# Mutating a nanobody against a Rhodothermales peptidyl-prolyl cis-trans isomerase

Target, a peptidyl-prolyl cis-trans isomerase from Rhodothermales: MRKSLFLLPLLLLFAACDATDSDVASANSTVTVNYTGTLEDGTVFDQAQGATFNLAQTIPGFRDGVAGMRIGEQRTFVVPPEQGYGAQGVPGTIPPNATLTFEVELVDVL

Starting nanobody, numbered sequentially rather than by an antibody scheme: EVQLVESGGGLVQAGGSLRLSCVASGINVDINRMAWYRQPPGNERDWVATIKGSSINYADSVKGRFTVSRDNAKNTLYLQMNSLEPEDTATYYCWDLLLDIWGQGTLVTVSS

The two are predicted to dock like this:
Amino acid sequence: MRKSLFLLPLLLLFAACDATDSDVASANSTVTVNYTGTLEDGTVFDQAQGATFNLAQTIPGFRDGVAGMRIGEQRTFVVPPEQGYGAQGVPGTIPPNATLTFEVELVDVL
Amino acid sequence: EVQLVESGGGLVQAGGSLRLSCVASGINVDINRMAWYRQPPGNERDWVATIKGSSINYADSVKGRFTVSRDNAKNTLYLQMNSLEPEDTATYYCWDLLLDIWGQGTLVTVSS
Repeated sequence: MRKSLFLLPLLLLFAACDATDSDVASANSTVTVNYTGTLEDGTVFDQAQGATFNLAQTIPGFRDGVAGMRIGEQRTFVVPPEQGYGAQGVPGTIPPNATLTFEVELVDVL
Repeated sequence: EVQLVESGGGLVQAGGSLRLSCVASGINVDINRMAWYRQPPGNERDWVATIKGSSINYADSVKGRFTVSRDNAKNTLYLQMNSLEPEDTATYYCWDLLLDIWGQGTLVTVSS
């Protein structure tokens, strides 16, 4: 008589994604990003591929918009003037009281 | 950590020249859109020039007198200022507009 061995199915557990891991940007992370910044009229005021920043040293709207992104994620977010350049703007580049739109790809968290 | 260190300012007579330097760390002057700004005593910061790749734009008040360049190997931005006028008296800063920080700047004083 042959023994029937029931092999317990190997439980395939994907390692739980650790949202506090090094592949998630925090508000004080140094990150590499691809980004495009646009004004309400569609004017591109800034863009870069592979730019590196410490998020704690960026304007609040950019920092808060990028925080929580994973490497490879793309995100679009709106920056109101009070989280950007306010009533002063940036002469020659950002008009007073500008609302900004950023499209960001998180390339790396360093 | 991002740092911007401006230098090369000083006292100069009208009609003179100065070259300012901006040594950057934590950003790449070849990749980032970099600019020169100045703040005259008691006034707001004014735009001077912007460089992105090979594209350079100047404020009308400095065109033909000021030249921006960079040394990517030293991660350094330059502002060559010629034919200086008393109205060019200001603290000069290099900057990336996404930064919420400024360097200390370098003071240029142009006397009559």

All structures and binding outcomes here are computed predictions, not measurements.

## Variant 1: N32F + R33G + I101K

In the starting binder's CDR1, N32 grazes target A51, T52 and F53, while R33 rests against target D46. In CDR3, I101 contacts target Q57. The three mutations are predicted to weaken binding greatly.

All three new residues only brush the target. Lost packing at positions 33 and 101 may be responsible. The starting design remains the running best.

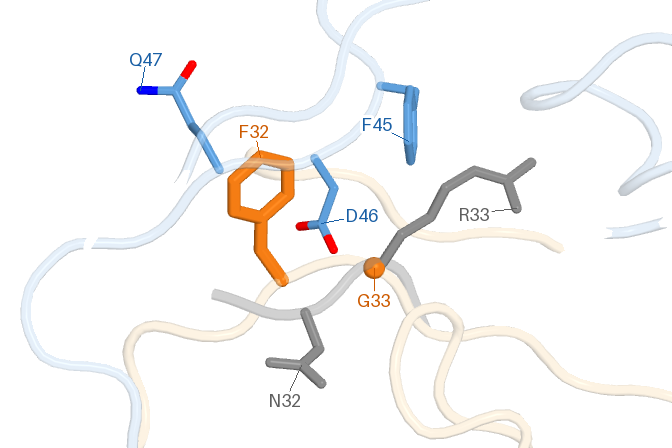
N32F + R33G near target F45, D46 and Q47, with the old binder laid onto the new pose, old side chains gray, new ones orange and target residues blue. Throughout, dashed lines are the polar contacts of just the one model drawn; some don't hold up in repeat predictions, and the text doesn't count them.

## Variant 2: D30N + N32Y + S55T

Binder D30 in CDR1 and S55 in CDR2 have no lasting target contacts, and N32 lies loosely beside target A51 to F53. Computed binding falls sharply.

None of the replacements engages the target, and binder I31 loses target A51. Tyrosine, like phenylalanine before it, may fit poorly at position 32, though neither is tested alone. The mutations are dropped.

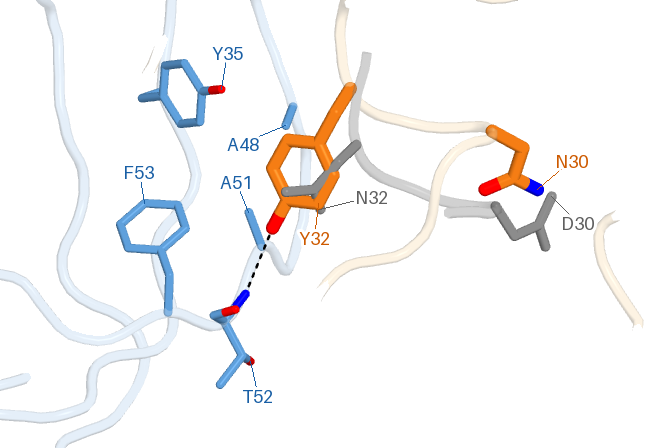
N32Y + D30N, with target A51, T52 and F53.

## Variant 3: N32H + D100S

Binder N32 makes only glancing contacts. D100, in CDR3, lies against target Q57, T58 and I59 and shares a backbone hydrogen bond with Q57. This pair is predicted to strengthen binding and becomes the running best.

H32 packs against target A51 and F53 and hydrogen-bonds to the T52 backbone. S100 keeps the backbone link and adds bonds to the target backbone at Q57 and T58. Histidine's compact, polar ring plausibly suits a strand that offers both packing and hydrogen bonding, but either mutation could supply the gain.

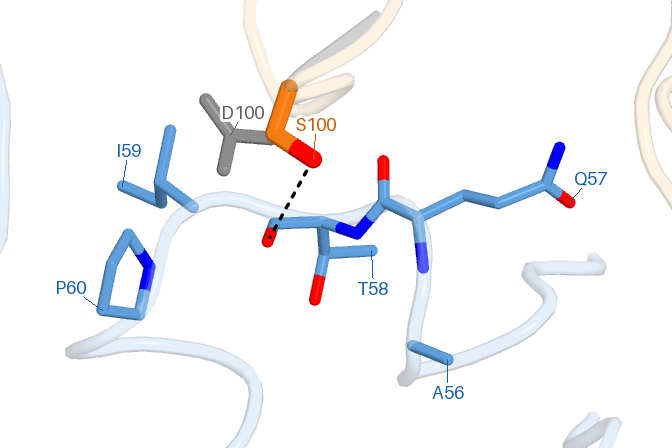
D100S beside target Q57, T58 and I59.

## Variant 4: I27F + I31F + K52T

In the binder's CDR1, I27 skims target T52 and I31 covers target G50 and A51. K52, in CDR2, hydrogen-bonds to the backbone of target Q47. A large loss of binding is predicted, so the running best stands.

The modeled placement is too uncertain for contacts to explain the loss.

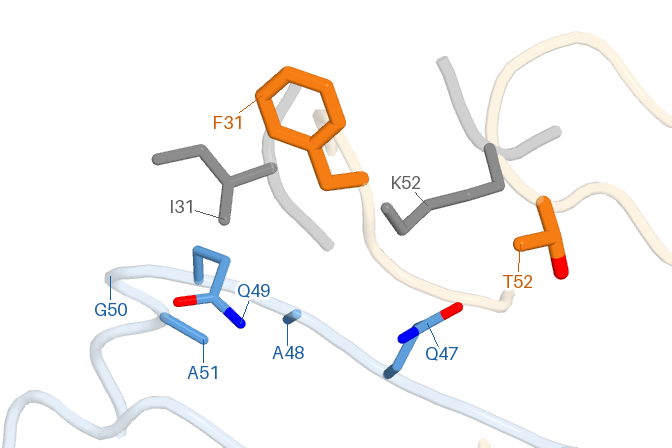
I31F + K52T, with target Q47 to A51.

## Variant 5: G26P + I31T + H32Q + L98F

Binder G26, I31 and H32 line the target strand from G50 to F53, G26 only loosely. L98, in CDR3, sits in a hydrophobic pocket of target Y35, F53, I59, F62 and F102. Computed binding goes down steeply, and the variant is discarded.

No reliable arrangement of the complex emerges. Disturbing both strand and pocket contacts is a possible cause.

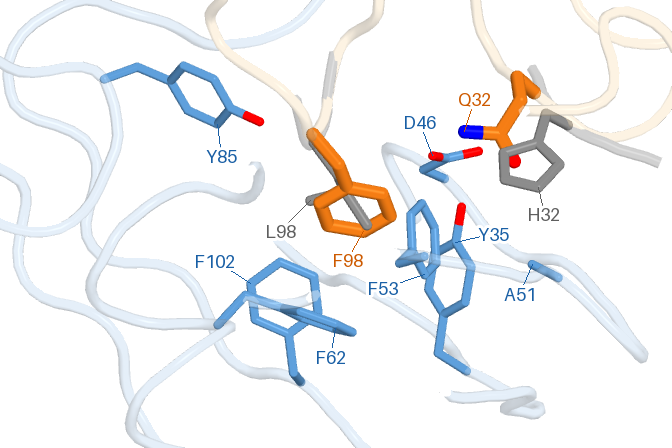
L98F + H32Q, with target Y35, A51, F53 and F62.

## Variant 6: G26T + L97F + L99F + S100R

Binder G26 grazes target T52. In CDR3, L97 contacts target F45 and Y85, L99 meets target F53, and S100 bonds to target Q57 and T58. The set is predicted to weaken binding severely and is not kept.

The nanobody cannot be placed with confidence, so crowding by three larger CDR3 side chains is only a guess.

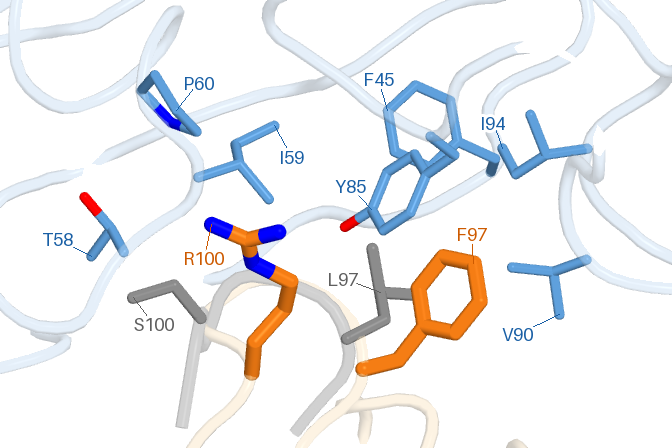
L97F + S100R, with target F45, T58, I59 and Y85.

## Variant 7: D96W + L97F + S100T + I101R

In the binder's CDR3, D96 touches target F53 and lies near the like-charged target D46. L97 meets target F45 and Y85, while S100 and I101 both engage target Q57. Computed binding drops far below that of the running best.

W96 packs against target F53 and T58, F97 shifts to target V90 and T93, and T100 still bonds to target Q57. R101 has no steady partner, and binder H32 loses its bond to target T52. These losses may outweigh any relief of charge repulsion.

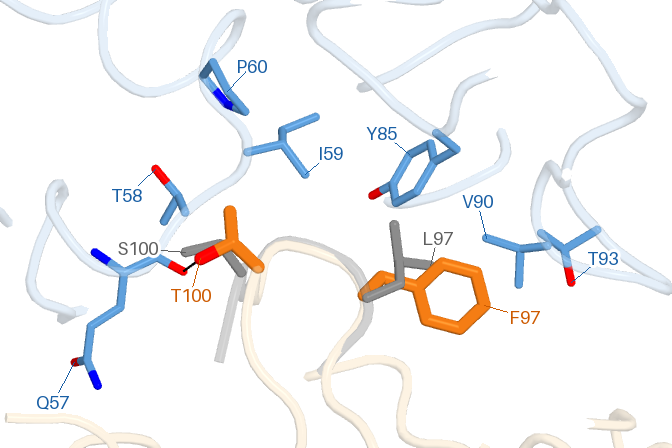
S100T + L97F near target Q57, T58, Y85 and V90.

## Variant 8: M34I + L99G + S100D

Binder M34, in CDR1, has no steady target contact. L99 leans on target F53, and S100 bonds to the target backbone at Q57 and T58. Computed binding goes up, and all three mutations carry forward.

I34 stays off the interface, G99 forms a backbone hydrogen bond with target T58, and D100 packs against target T58 and I59. Binder R33 and K52 both gain salt bridges to target D46. Glycine's flexibility may let the nanobody settle differently. Since aspartate returns at 100, serine is evidently not essential there.

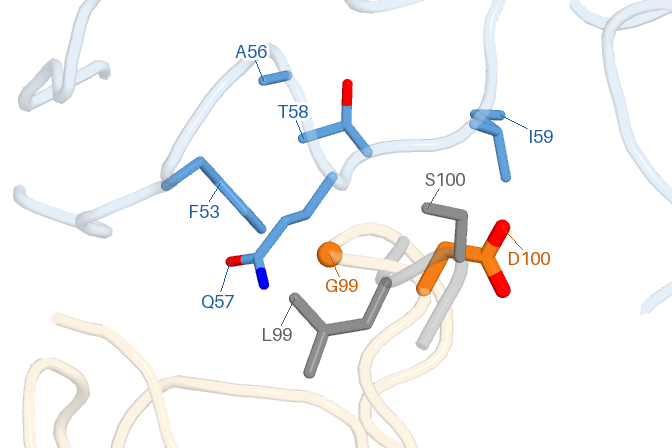
S100D + L99G beside target F53, Q57, T58 and I59.

## Variant 9: L98F + G99S

Binder L98 fills the hydrophobic pocket, and G99 bonds to the backbone of target T58. The prediction is much weaker binding, so neither mutation is retained.

F98 still reaches the pocket's aromatic residues but packs against target T58 instead of I59. S99 lacks glycine's backbone bond, and binder H32 loses its bond to target T52. Extra bulk at either position may displace the loop.

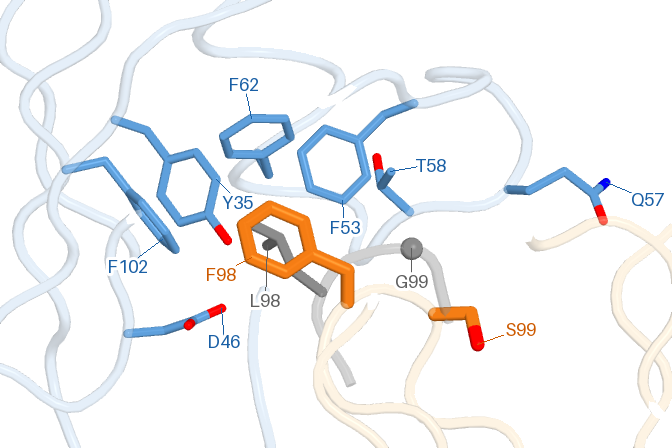
L98F + G99S among target Y35, F53, T58 and F62.

## Variant 10: N28D + V29I + I31L + I101T

Binder N28 and V29, in CDR1, make no persistent target contact. I31 rests on target A51 and I101 on target Q57. Together the mutations are predicted to strengthen binding, giving a new running best.

D28 and I29 remain unengaged, and L31 keeps target A51. T101 hydrogen-bonds to target Q57, as does the backbone of binder V2, although G99 loses its bond to target T58. A small hydroxyl side chain plausibly suits the glutamine amide, but its contribution is not isolated.

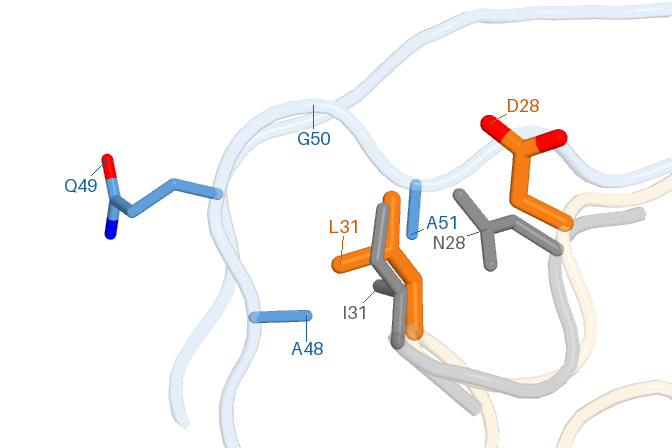
I31L + N28D, with target A48 to A51.

## Variant 11: G26A + I27D + R33L + N57Y

Binder G26 and I27 brush target T52, and N57 in CDR2 brushes target G92 and T93. R33 forms a salt bridge with target D46 and bonds to the backbone of target F45. Computed binding goes down, and the running best is unchanged.

D27 gains a bond to the target T52 backbone, while A26 and Y57 make little or no contact. L33 packs against target F45 and D46, but both salt bridges to D46 disappear, a likely cost.

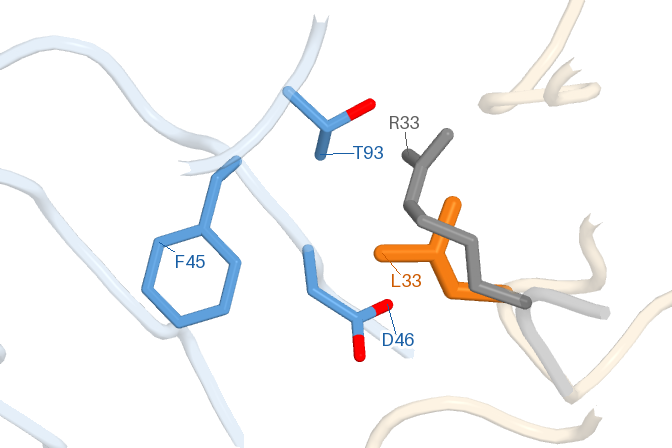
R33L near target F45, D46 and T93.

## Variant 12: R33K + L98I

Binder R33 pairs with target D46, and L98 occupies the pocket. Predicted binding stays about the same, so the running best is kept.

K33 preserves the bond to the target F45 backbone and touches D46 without a salt bridge. I98 keeps the aromatic contacts, though it loses packing on target I59 and a backbone bond to target Y85. Conserving positive charge and a branched hydrocarbon appears sufficient.

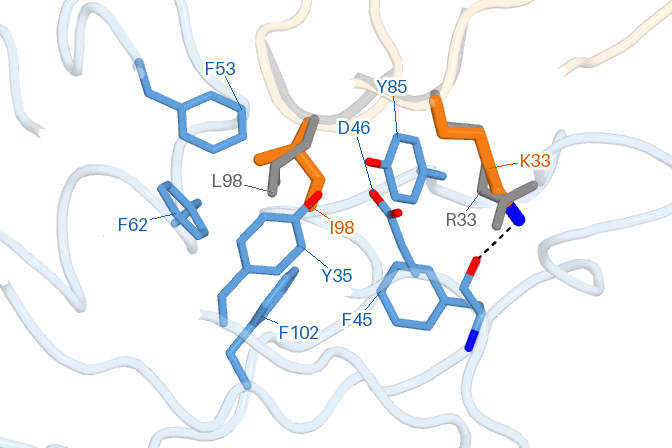
L98I + R33K, with target F45, D46, F53 and F62.

## Variant 13: G26I + L31Y + L97F + G99R

Binder G26 and G99 touch the target only lightly, near T52 and T58 respectively. L31 contacts target A51, and L97 lies against target Y85 and V90. This combination is predicted to weaken binding substantially and is set aside.

F97 spreads over more of the target, including F45 and I94, and R99 reaches target Q57. I26 and Y31 merely skim the surface, and binder T101 loses its bond to target Q57. Larger side chains may gain contacts at the expense of overall fit.

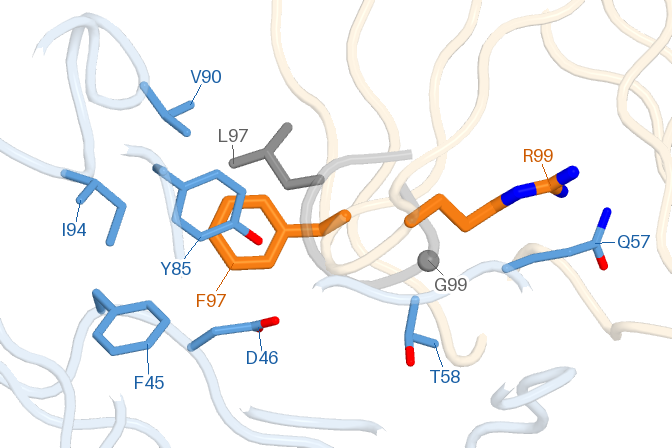
L97F + G99R near target F45, Q57, Y85 and V90.

## Variant 14: L98M + G99Y

Binder L98 sits in the pocket, with G99 just grazing target F53, Q57 and T58. Computed binding declines, leaving the running best in place.

M98 retains the aromatic contacts, and Y99 packs where glycine grazed, adding a bond to the target N54 backbone. However, binder L97 loses target V90, D100 loses target T58, and framework W47 loses target P91. This suggests a less favorable seating of the nanobody.

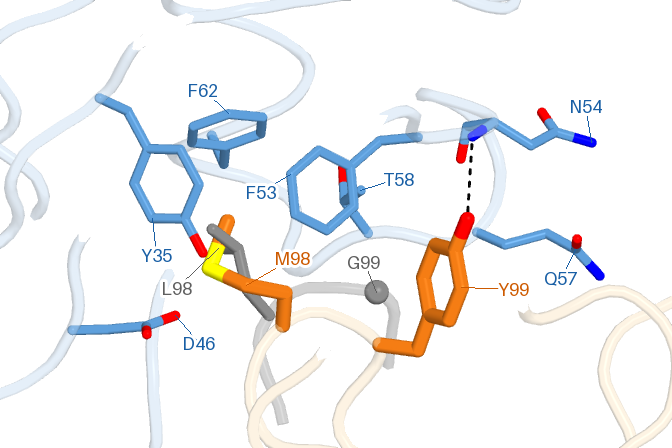
L98M + G99Y among target F53, N54, T58 and F62.

## Variant 15: L31V + L98M + G99S

Binder L31 touches target A51, L98 fills the pocket, and G99 lies loosely beside it. The mutations are predicted to weaken binding and are not adopted.

V31 keeps target A51, M98 trades packing on target I59 and F102 for T58, and S99 makes only faint contact. Binder W47, L97 and D100 lose the same contacts as in variant 14, pointing to methionine, the loss of glycine, or both.

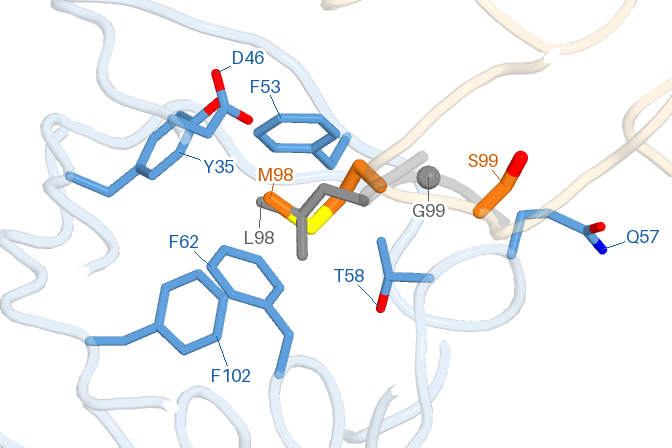
L98M + G99S, with target F53, T58, F62 and F102.

## Variant 16: G26D + L31M + N57L + L98T

Binder G26 skims target T52, L31 contacts target A51, N57 grazes target G92 and T93, and L98 occupies the pocket. Computed binding falls by a wide margin, and the variant is dropped.

D26 and M31 keep their predecessors' contacts, and L57 packs against target G92. T98 hydrogen-bonds to target Y85 but packs only against F53 and F62. A small polar side chain probably underfills this hydrophobic site.

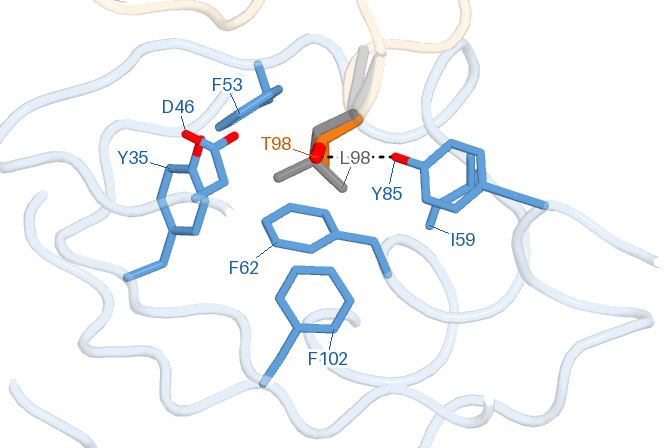
L98T among target Y35, F53, F62, Y85 and F102.

## What the target favors

The best design is variant 10, predicted to bind far more strongly than the start. It carries N28D + V29I + I31L + N32H + M34I + L99G + I101T.

Final sequence: EVQLVESGGGLVQAGGSLRLSCVASGIDIDLHRIAWYRQPPGNERDWVATIKGSSINYADSVKGRFTVSRDNAKNTLYLQMNSLEPEDTATYYCWDLLGDTWGQGTLVTVSS

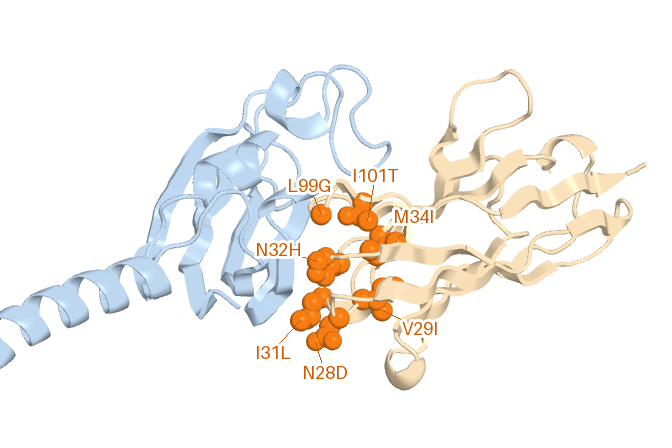
The final complex, with the target pale blue, the binder pale orange and side chains that differ from the start as orange spheres.

The predictions favor a branched aliphatic residue at binder position 98, leucine or possibly isoleucine, in the pocket formed by target Y35, F53, I59, F62 and F102. Around it, they favor leucine at 97 against target Y85 and V90, glycine at 99, a small polar or acidic residue at 100 beside target T58, and threonine at 101 bonding to target Q57.

Outside CDR3, the favored pattern is leucine at 31 and histidine at 32 along target A51 to F53, with positive side chains at 33 and 52 facing target D46.

Computed binding is lower in every variant with phenylalanine or tyrosine at 31, 32 or 97 to 99, methionine or threonine at 98, an uncharged residue at 33, or a positive one at 101. Because the mutations always come in groups, these preferences are inferences from combinations rather than established effects of single residues.